# Editing a minibinder against a Caenorhabditis exonuclease domain-containing protein

Target, an exonuclease domain-containing protein from Caenorhabditis: MTAVYKCPYDNLLILNIATTCEERNFDYPLEIIQFSIVVIDTRTKTIREDVKFNRYVRPIINPMLTDYCKSYTGIAQATVDTAEPFPVVCEQFCEWLQEHDFQETRYAFVALNRQDLWLVAPVPIPSHQAATSSNV

Starting binder: EFFLDENGRLVVLVINGDGPEEEELPFNASDDDDNATIIVNILAAMLKMMGVPPEEAEQIIKDQLDLFGVDDEDTKEELMEIARKKLR

Folding the sequences together gives this model.
């Protein structure tokens, strides 16, 4: 049975990444400080309200957020100070994927810009156990 | 900042055994009300996750619908009602 050019994925994982930043400084090292997912069920065309992932991440290179970053992202210093570093958050994300059996479905990541998509690319995702990508 | 490609198609990242691969989905907001509904829910979810105030998010979504050729005013209003409910 062939679906006629409808979305080929059962779930779309809507990705939002917040990073450290500094006003008018394009060389400022970008580090993830929030990693969040909301899931769209493409058959019902709705958000799956009970399946969400949201974790803050502690930056390592510049652990103190600039005032610009706090204003732009709305993320407080105390929030990142108590957060886990990125490798731990990546493990939590992979566990979340397994907990909800996404590897048994067709799914893809969606983001507002290519940078967010490629920030997720190094994460070791267990979608096919024999074919999981290497961790960066 | 917000994109579908110039043909109104959604770009996704597919992660498989050999690594990530970008793929364009056959979503066209102007051709199918079901596709438009999916796109609106995606936009609303993204803008809410980013902390964009609801009033600004509504305008952004409306501008995106106009950009992708959703011309029927009744259809746009139905889609904007969906967006407003998600943004609350």
């Amino acid at each position: 049975m062939t679906a006629v050019y409808k979305c080929p994925y059962d779930n779309l994982l809507i990705l939002n990444i917040a990073t450290t930043c500094e006003e008018r400084n394009f060389d400022y090292p970008l580090e993830i400080i929030q990693f969040s997912i909301v899931v769209i069920d493409t058959r019902t065309k709705t958000i799956r309200e009970d399946v969400k992932f949201n974790r803050y991440v502690r930056p390592i290179i510049n652990p103190m957020l600039t005032d610009y970053c706090k204003s732009y992202t709305g993320i407080a210093q105390a929030t990142v100070d108590t957060a886990e570093p990125f490798p731990v958050v990546c493990e939590q994300f992979c566990e979340w994927l397994q907990e909800h059996d996404f590897q048994e479905t067709r799914y893809a990541f969606v983001a507002l810009n290519r940078q967010d998509l490629w920030l997720v690319a190094p994460v070791p995702i267990p979608s096919h156990q024999a074919a999981t990508s290497s961790n960066v | 900042e917000f994109f579908l490609d110039e043909n109104g198609r959604l770009v996704v990242l597919v992660i498989n055994g050999d690594g990530p691969e970008e793929e364009e989905l056959p979503f066209n907001a102007s051709d199918d009300d079901d596709n438009a509904t999916i796109i609106v829910n995606i936009l609303a979810a993204m803008l809410k996750m980013m902390g964009v105030p609801p009033e600004e998010a509504e305008q952004i979504i409306k501008d995106q619908l106009d950009l992708f050729g959703v011309d029927d005013e009744d259809t746009k209003e139905e889609l904007m009602e969906i967006a407003r409910k998600k943004l609350r």

All structures and binding effects here were computed, and none was tested experimentally.

## Phe2 to Ile, Phe27 to Asn, Asp32 to Met, Ile38 to Tyr

In the starting binder, the first incumbent, Phe2 rested on the target's Leu112 and Phe27 on its Cys7. Asp32 formed a salt bridge with target Lys6, and Ile38 lay against target Lys45.

This mutant was predicted to bind more loosely. It had no reliable docked arrangement, and the loss could not be traced to any single edit.

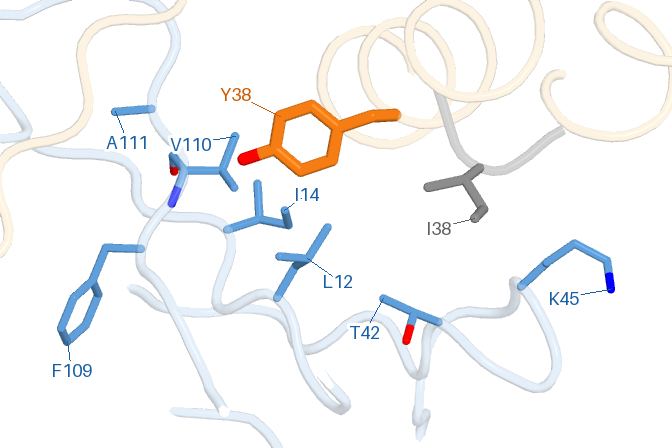
Ile38 to Tyr near target Thr42 and Lys45, with the old side chain gray, the new one orange and target residues blue. Throughout, dashed lines are the polar contacts of just the one model drawn; a bond that most other predictions lack is treated as absent in the text.

## Leu13 to Phe, Ile15 to Thr, Glu22 to Arg, Ala45 to Asp

Binder Leu13 made a backbone hydrogen bond with target Phe109 and touched its Leu117, while Ile15 met the target's Phe109 and Ile125. Glu22 paired with target Arg114, and Ala45 grazed target Val38 and Ile47.

The modeled consequence was a loss, with no dependable complex. Reversing the charge opposite Arg114 and placing an acid near hydrophobic side chains were both plausible costs.

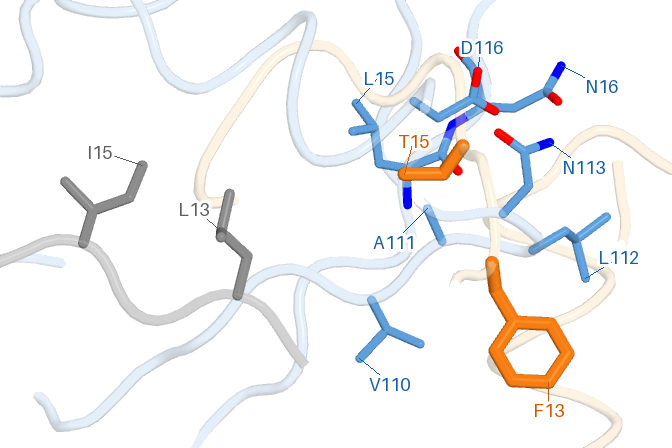
Leu13 to Phe and Ile15 to Thr, overlaid near target Val110, Ala111 and Leu112.

## Phe2 to Trp

Phe2, on the binder's first strand, contacted target Leu112.

Tryptophan made a poorer predicted binder than the incumbent. The model could not place it confidently, so whether the larger ring crowded the site stayed unclear.

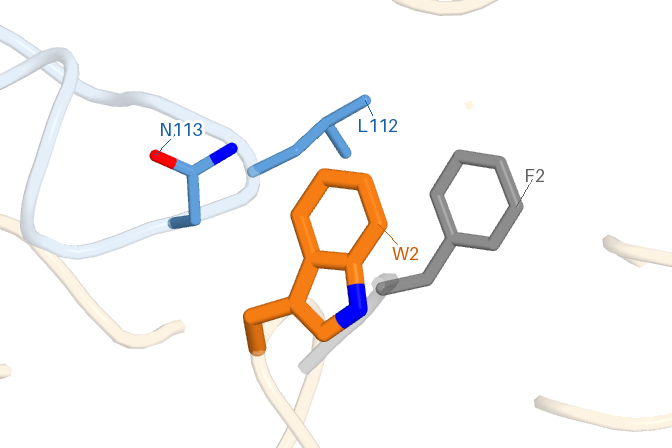
Phe2 to Trp, overlaid beside target Leu112 and Asn113.

## Ile15 to Ala, Asn16 to Phe, Gly17 to Ala, Gly19 to Gln

Of these binder residues, only Ile15 had steady partners, the target's Phe109 and Ile125. Asn16 ended the second strand, and both glycines sat in the following loop.

Binding was expected to loosen, and the docking was uncertain. Trimming Ile15 removed hydrophobic surface, and replacing the glycines may have strained the turn.

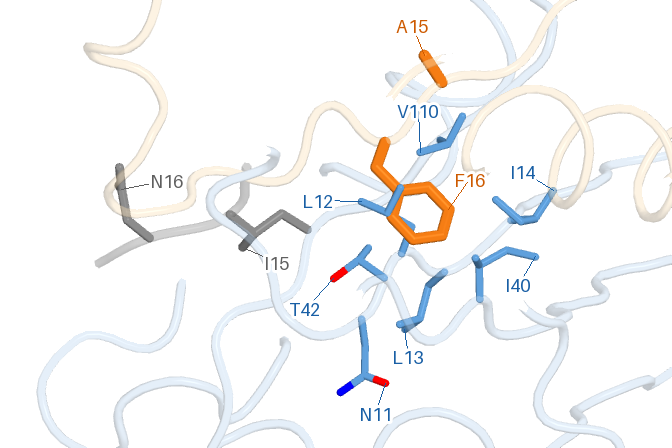
Ile15 to Ala and Asn16 to Phe, overlaid near target Leu12, Ile14 and Val110.

## Ile15 to Arg, Phe27 to Met, Asn41 to Glu, Ile42 to Val

Binder Ile15 lay against target Phe109 and Ile125, and Phe27 against target Cys7. On the first helix, Asn41 hydrogen-bonded to the backbone of target Lys45, and Ile42 covered the target's Leu12 and Ile14.

The prediction was a loss, without a trustworthy complex. A charge in place of a hydrophobic contact at position 15 was one suspect among several.

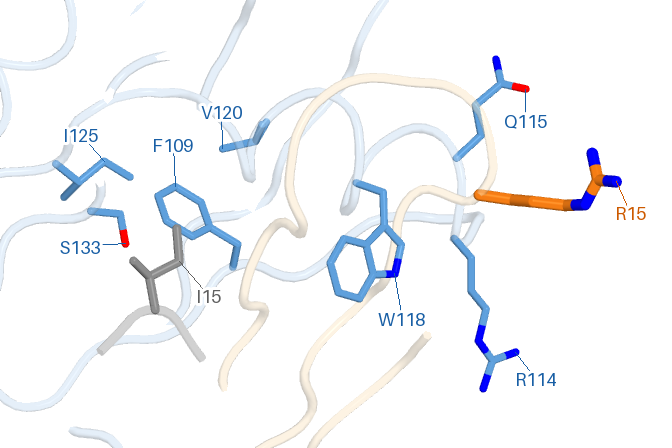
Ile15 to Arg, overlaid near target Phe109, Trp118 and Ile125.

## Leu13 to Ile, Gly17 to Glu, Pro20 to Thr, Phe27 to Trp

Binder Leu13 engaged target Phe109 and Leu117, while Gly17 had no regular partner. Pro20 touched the target's Trp118 and Ala121, and Phe27 its Cys7.

This was a poorer binder in the model, with no settled position on the target. Losing both a glycine and a proline might have reshaped their loop.

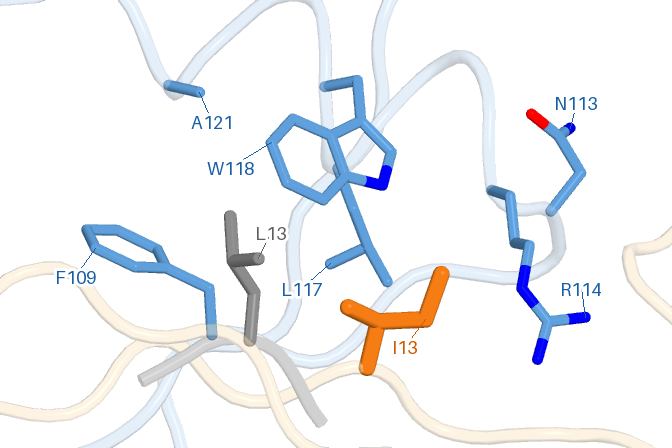
Leu13 to Ile, overlaid near target Phe109, Arg114 and Leu117.

## Glu1 to Phe

The binder's first residue only brushed the target's Leu112 and Asn113.

The mutant was predicted to hold more loosely than the incumbent. Its placement was uncertain, and such a faint original contact did not explain why.

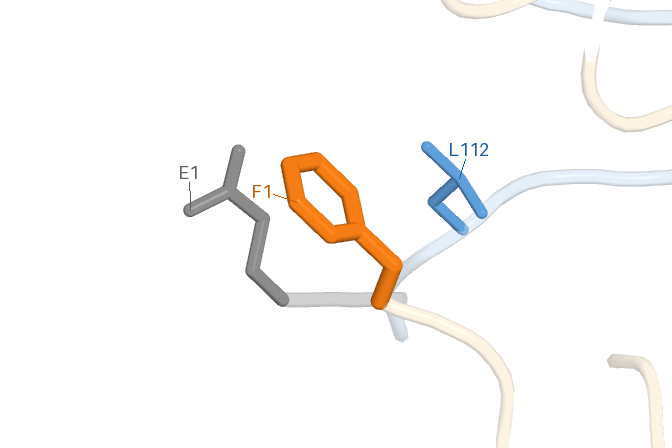
Glu1 to Phe beside target Leu112.

## Leu10 to Ile, Leu13 to Lys, Glu22 to Ile, Phe27 to Ala

Binder Leu10 had no lasting contact, and Leu13 met target Phe109 and Leu117. Glu22 bridged to the target's Arg114, and Phe27 leaned on its Cys7.

Complex formation suffered in the prediction, and no convincing arrangement emerged. Giving up a salt bridge and an aromatic contact together may have contributed.

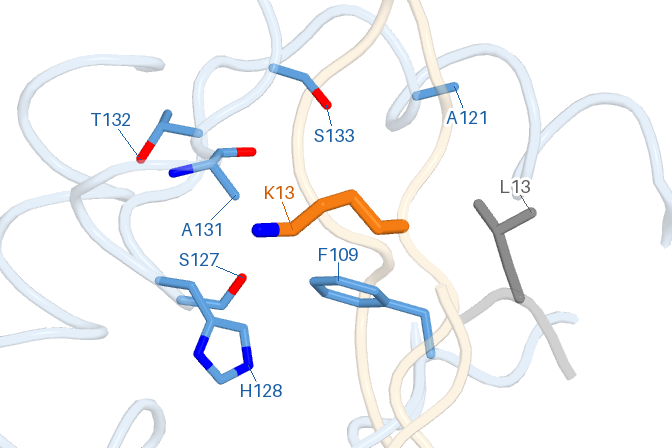
Leu13 to Lys, overlaid near target Phe109 and Ala121.

## Lys86 to Glu

Lys86, on the binder's third helix, just reached the target's Ile47 and Glu49.

Glutamate made a far better predicted binder, and this mutant became the incumbent. The binder shifted, Glu86 settled against target Ile47, and Asp32 picked up target Val4. Glu86 also sat near the like charge of target Glu49, so local electrostatics did not explain the gain. The changed seating may have mattered more.

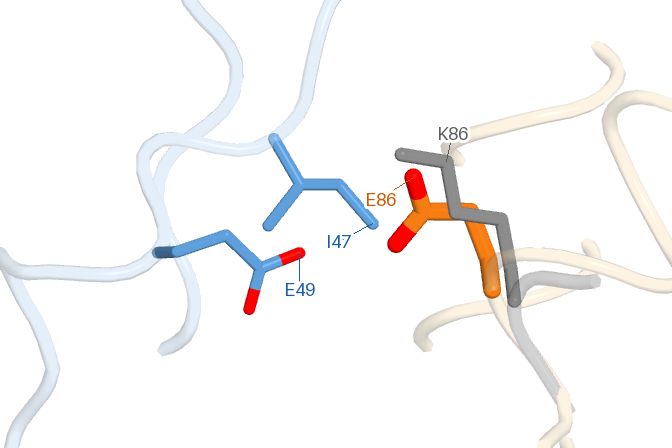
Lys86 to Glu beside target Ile47 and Glu49.

## Phe2 to Gln, Val14 to Gln, Glu22 to Gln, Glu23 to Ala

In the new incumbent, Phe2 skimmed target Leu112. Val14 and Glu23 both touched target Tyr9, the latter with a hydrogen bond. Glu22 made a salt bridge to the target's Arg114 and a hydrogen bond to its Trp118.

Predicted binding was much looser. Gln2 stayed peripheral and Gln14 hydrogen-bonded to Tyr9, but Ala23 lost that partner. Gln22 hydrogen-bonded to Arg114 and let go of Trp118. The neutral replacements probably could not match the two glutamates.

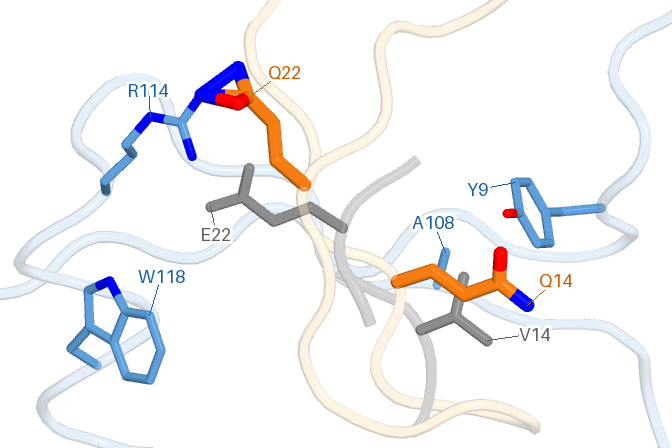
Val14 to Gln and Glu22 to Gln with target Tyr9, Arg114 and Trp118.

## Glu22 to Trp, Pro26 to Tyr, Asp34 to Tyr, Thr37 to Asp

Binder Glu22 held target Arg114 and Trp118, and Pro26 rested on target Tyr5. Asp34 and Thr37 both contacted target Lys45, Asp34 through a salt bridge.

The computed result was a large loss. Trp22 merely lay against Arg114, and Tyr26 found no steady partner. Tyr34 reached the target's Tyr5 and Thr42 backbone, while Asp37 took over the Lys45 bridge. The binder moved, and Leu13 switched its backbone bond from target Phe109 to Ala111. The new contacts apparently failed to replace the old.

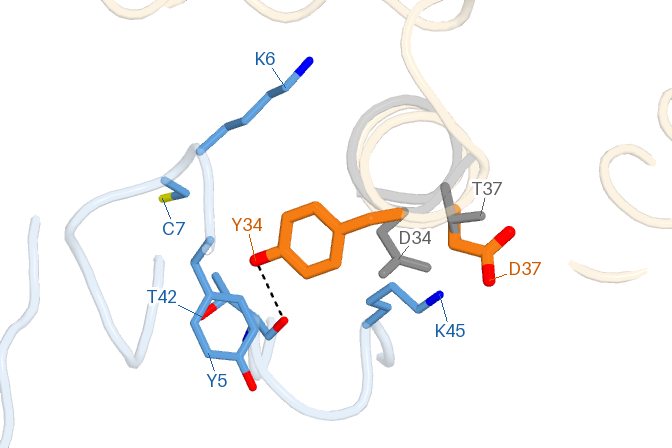
Asp34 to Tyr and Thr37 to Asp with target Tyr5, Thr42 and Lys45.

## Phe3 to Lys

Phe3, on the binder's first strand, lay against target Leu112.

Relative to the incumbent, lysine gave a poorer predicted binder. Lys3 left Leu112 and sat near the positive charge of target Arg114, while binder Val12 lost target Ala108. Lost packing and repulsion may have contributed, though neither was established as the cause.

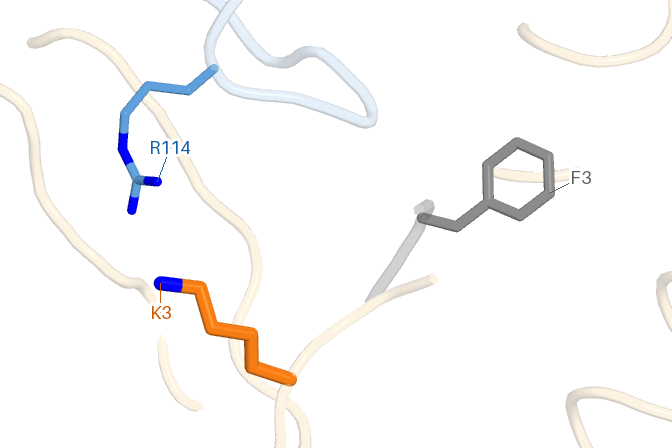
Phe3 to Lys near target Arg114.

## Glu1 to Gly, Val11 to Phe, Leu13 to Arg, Asn41 to Leu

Binder Glu1 grazed target Leu112, and Val11 touched target Arg114. Leu13 bonded to the backbone of the target's Phe109 and contacted its Leu117 and Ala121. Asn41 bonded to the backbone of target Lys45 and touched its Ile47.

The mutant was predicted to bind more tightly, and all four edits passed into the new incumbent. The binder shifted, with Ile15 now making the backbone bond to Phe109 and Gly1 adding one to target Ala111. Phe11 had no stable contact. Arg13 lay along Leu117 and, despite the like charge, Arg114. Leu41 covered the target's Ile40, Lys45 and Thr46. The altered strand pairing and helix packing may both have helped, but no edit was tested alone.

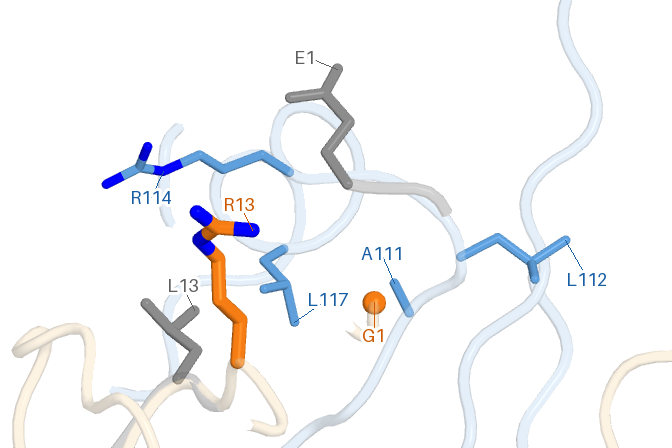
Leu13 to Arg and Glu1 to Gly with target Ala111, Leu112, Arg114 and Leu117.

## Phe3 to Lys, in the shifted binder

Binder Phe3 now had no steady contact with the target.

The modeled effect of lysine was a loss. Lys3 made no contact either, but the binder moved, parting Arg13 from target Arg114 and Ile15 from target Leu117. Since lysine hurt in both settings, Phe3 may have supported the binder's own fold.

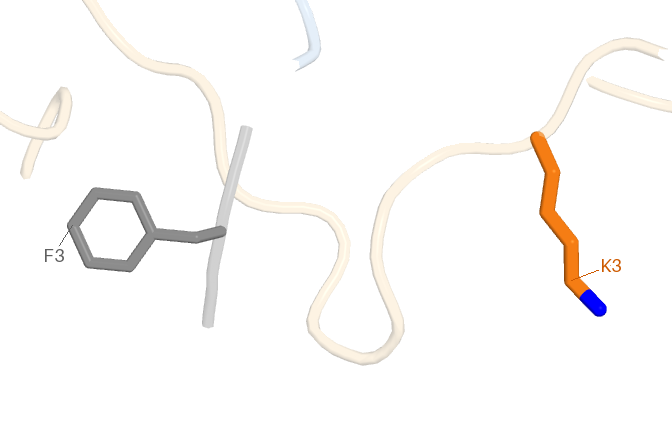
Phe3 to Lys, with no target residue close enough to be drawn.

## Val14 to Ile, Asp32 to Tyr, Asn35 to Met, Leu41 to Arg

Binder Val14 touched target Ala108, and Asp32 touched target Val4. Asn35 hydrogen-bonded to the backbone of target Tyr5, and Leu41 covered the target's Ile40, Lys45 and Thr46.

This mutant was a much poorer binder by prediction and could not be docked reliably. Methionine could not reproduce the asparagine's hydrogen bond, and Arg41 might have repelled Lys45.

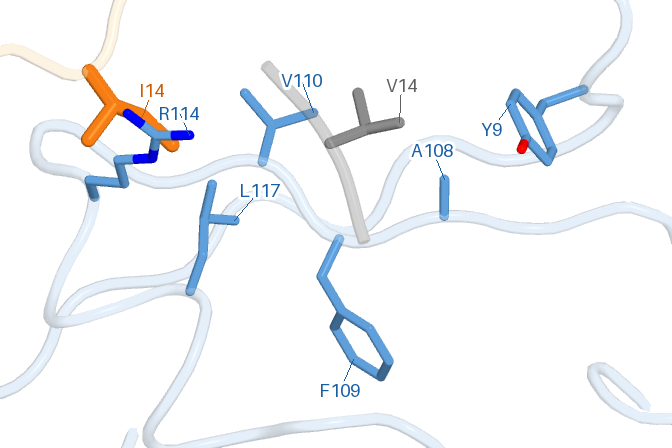
Val14 to Ile, overlaid near target Tyr9, Ala108 and Val110.

## Met46 to Ala

Met46 reached from the binder's first helix to the target's Ile14, Val110, Ala111 and Leu112.

Predicted binding was on par with the incumbent, which stayed in place. Ala46 kept only Leu112, but binder Phe2 and Leu47 also moved onto that residue, and Val14 onto Val110. Such repacking probably offset the missing side chain.

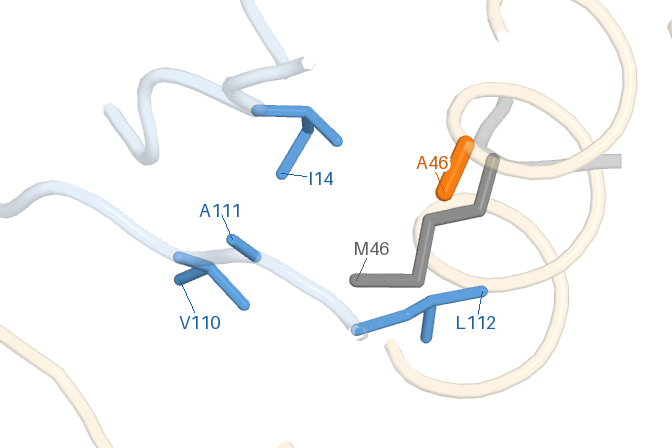
Met46 to Ala with target Ile14, Val110, Ala111 and Leu112.

## Phe27 to Met, Ile38 to Gln, Leu41 to Ile, Met50 to Gln

Binder Phe27 lay on the target's Tyr5 and Cys7, and Ile38 on its Thr42. Leu41 covered target Ile40, Lys45 and Thr46, and Met50 met target Leu112.

The predicted consequence was a large loss. Met27 scarcely reached Tyr5, Gln38 touched Thr42 and Lys45, Ile41 traded Thr46 for target Ile47, and Gln50 stayed on Leu112. Binder Asp34 lost its bridge to Lys45. Weaker loop packing and a more polar helix face were plausible causes.

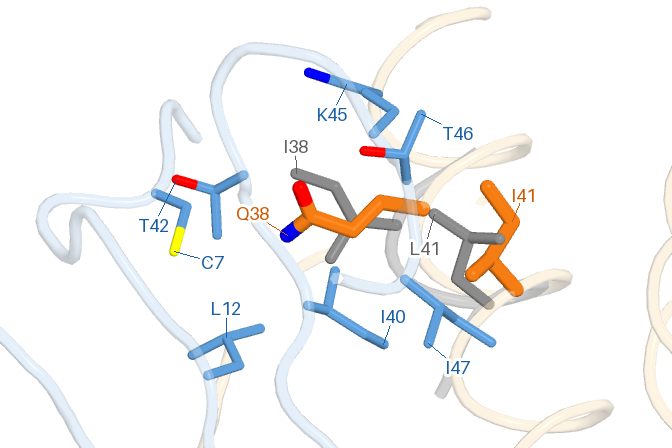
Leu41 to Ile and Ile38 to Gln with target Ile40, Thr42, Lys45 and Ile47.

## Ile15 to Pro, Pro26 to Asp, Met46 to Gln, Met50 to Gln

Binder Ile15 bonded to the backbone of target Phe109 and touched its Leu117, while Pro26 rested on target Tyr5. Both methionines contacted target Leu112, with Met46 also covering its Ile14, Val110 and Ala111.

The model made this a poorer binder. Pro15 moved to target Tyr107 and Ala108, Arg13 took over the Phe109 bond, and Gly1 lost its bond to Ala111. Gln46 hydrogen-bonded to the target's Asn16 and Leu15 backbone, while Asp26 and Gln50 made only glancing contact. Proline lacks a backbone NH, which may have upset the strand pairing.

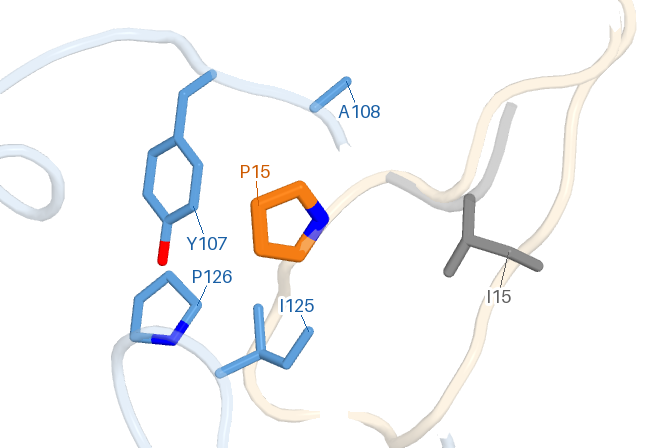
Ile15 to Pro with target Tyr107, Ala108 and Ile125.

## Glu22 to Asp

Glu22, on the binder's third strand, formed a salt bridge with target Arg114.

The mutant was expected to bind more loosely than the incumbent. Asp22 kept the bridge, but the binder shifted and lost its backbone bonds to target Ala111 and Phe109. The shorter side chain may have reached Arg114 only by pulling the strands out of position.

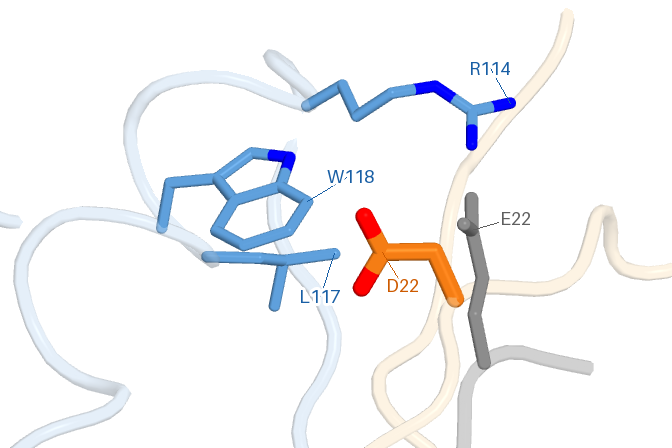
Glu22 to Asp with target Arg114, Leu117 and Trp118.

## What this target wants from a binder

The best design carried Lys86 to Glu, Glu1 to Gly, Val11 to Phe, Leu13 to Arg and Asn41 to Leu. Its modeled interface was confident, and its predicted binding far exceeded that of the start.

Final binder: GFFLDENGRLFVRVINGDGPEEEELPFNASDDDDNATIIVLILAAMLKMMGVPPEEAEQIIKDQLDLFGVDDEDTKEELMEIARKELR

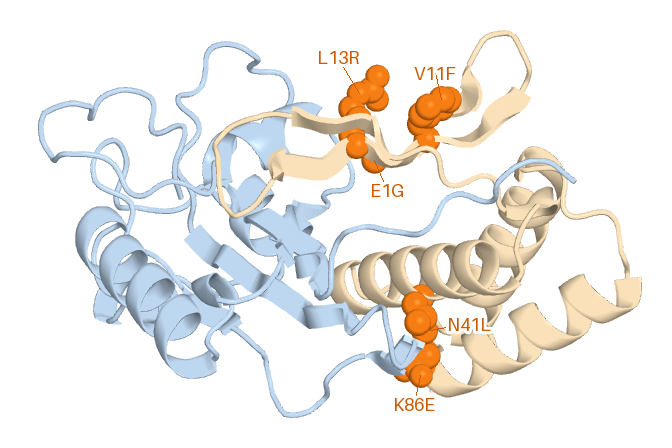
The whole complex, with the target pale blue, the binder pale orange and side chains that differ from the start as orange spheres.

The predictions favored a binder strand paired with the target's backbone, with Ile15 bonded to target Phe109 and Gly17 to target Tyr107, plus a bond from Gly1 to target Ala111. They also favored a largely hydrophobic helix face, where binder Leu41, Ile42, Met49 and Met50 covered the target's Ile14, Val38, Ile40 and Leu112. Position 46 tolerated alanine despite its methionine's broad contacts.

Around that core, the preferred design kept glutamate at 22 for target Arg114, glutamate at 23 for target Tyr9 and aspartate at 34 for target Lys45. Its Pro26 and Phe27 packed against target Tyr5, though these residues, like Glu23 and Asp34, were only changed in groups. Glu86 gave the one gain attributable to a single edit, despite the nearby target Glu49.

The clearest edits to avoid, by prediction, were aspartate at 22, lysine at 3 and, in the starting binder, phenylalanine at 1 or tryptophan at 2. Every mutant that replaced Ile15 or Phe27, or put glutamine at 50, also fared worse, although always alongside other edits.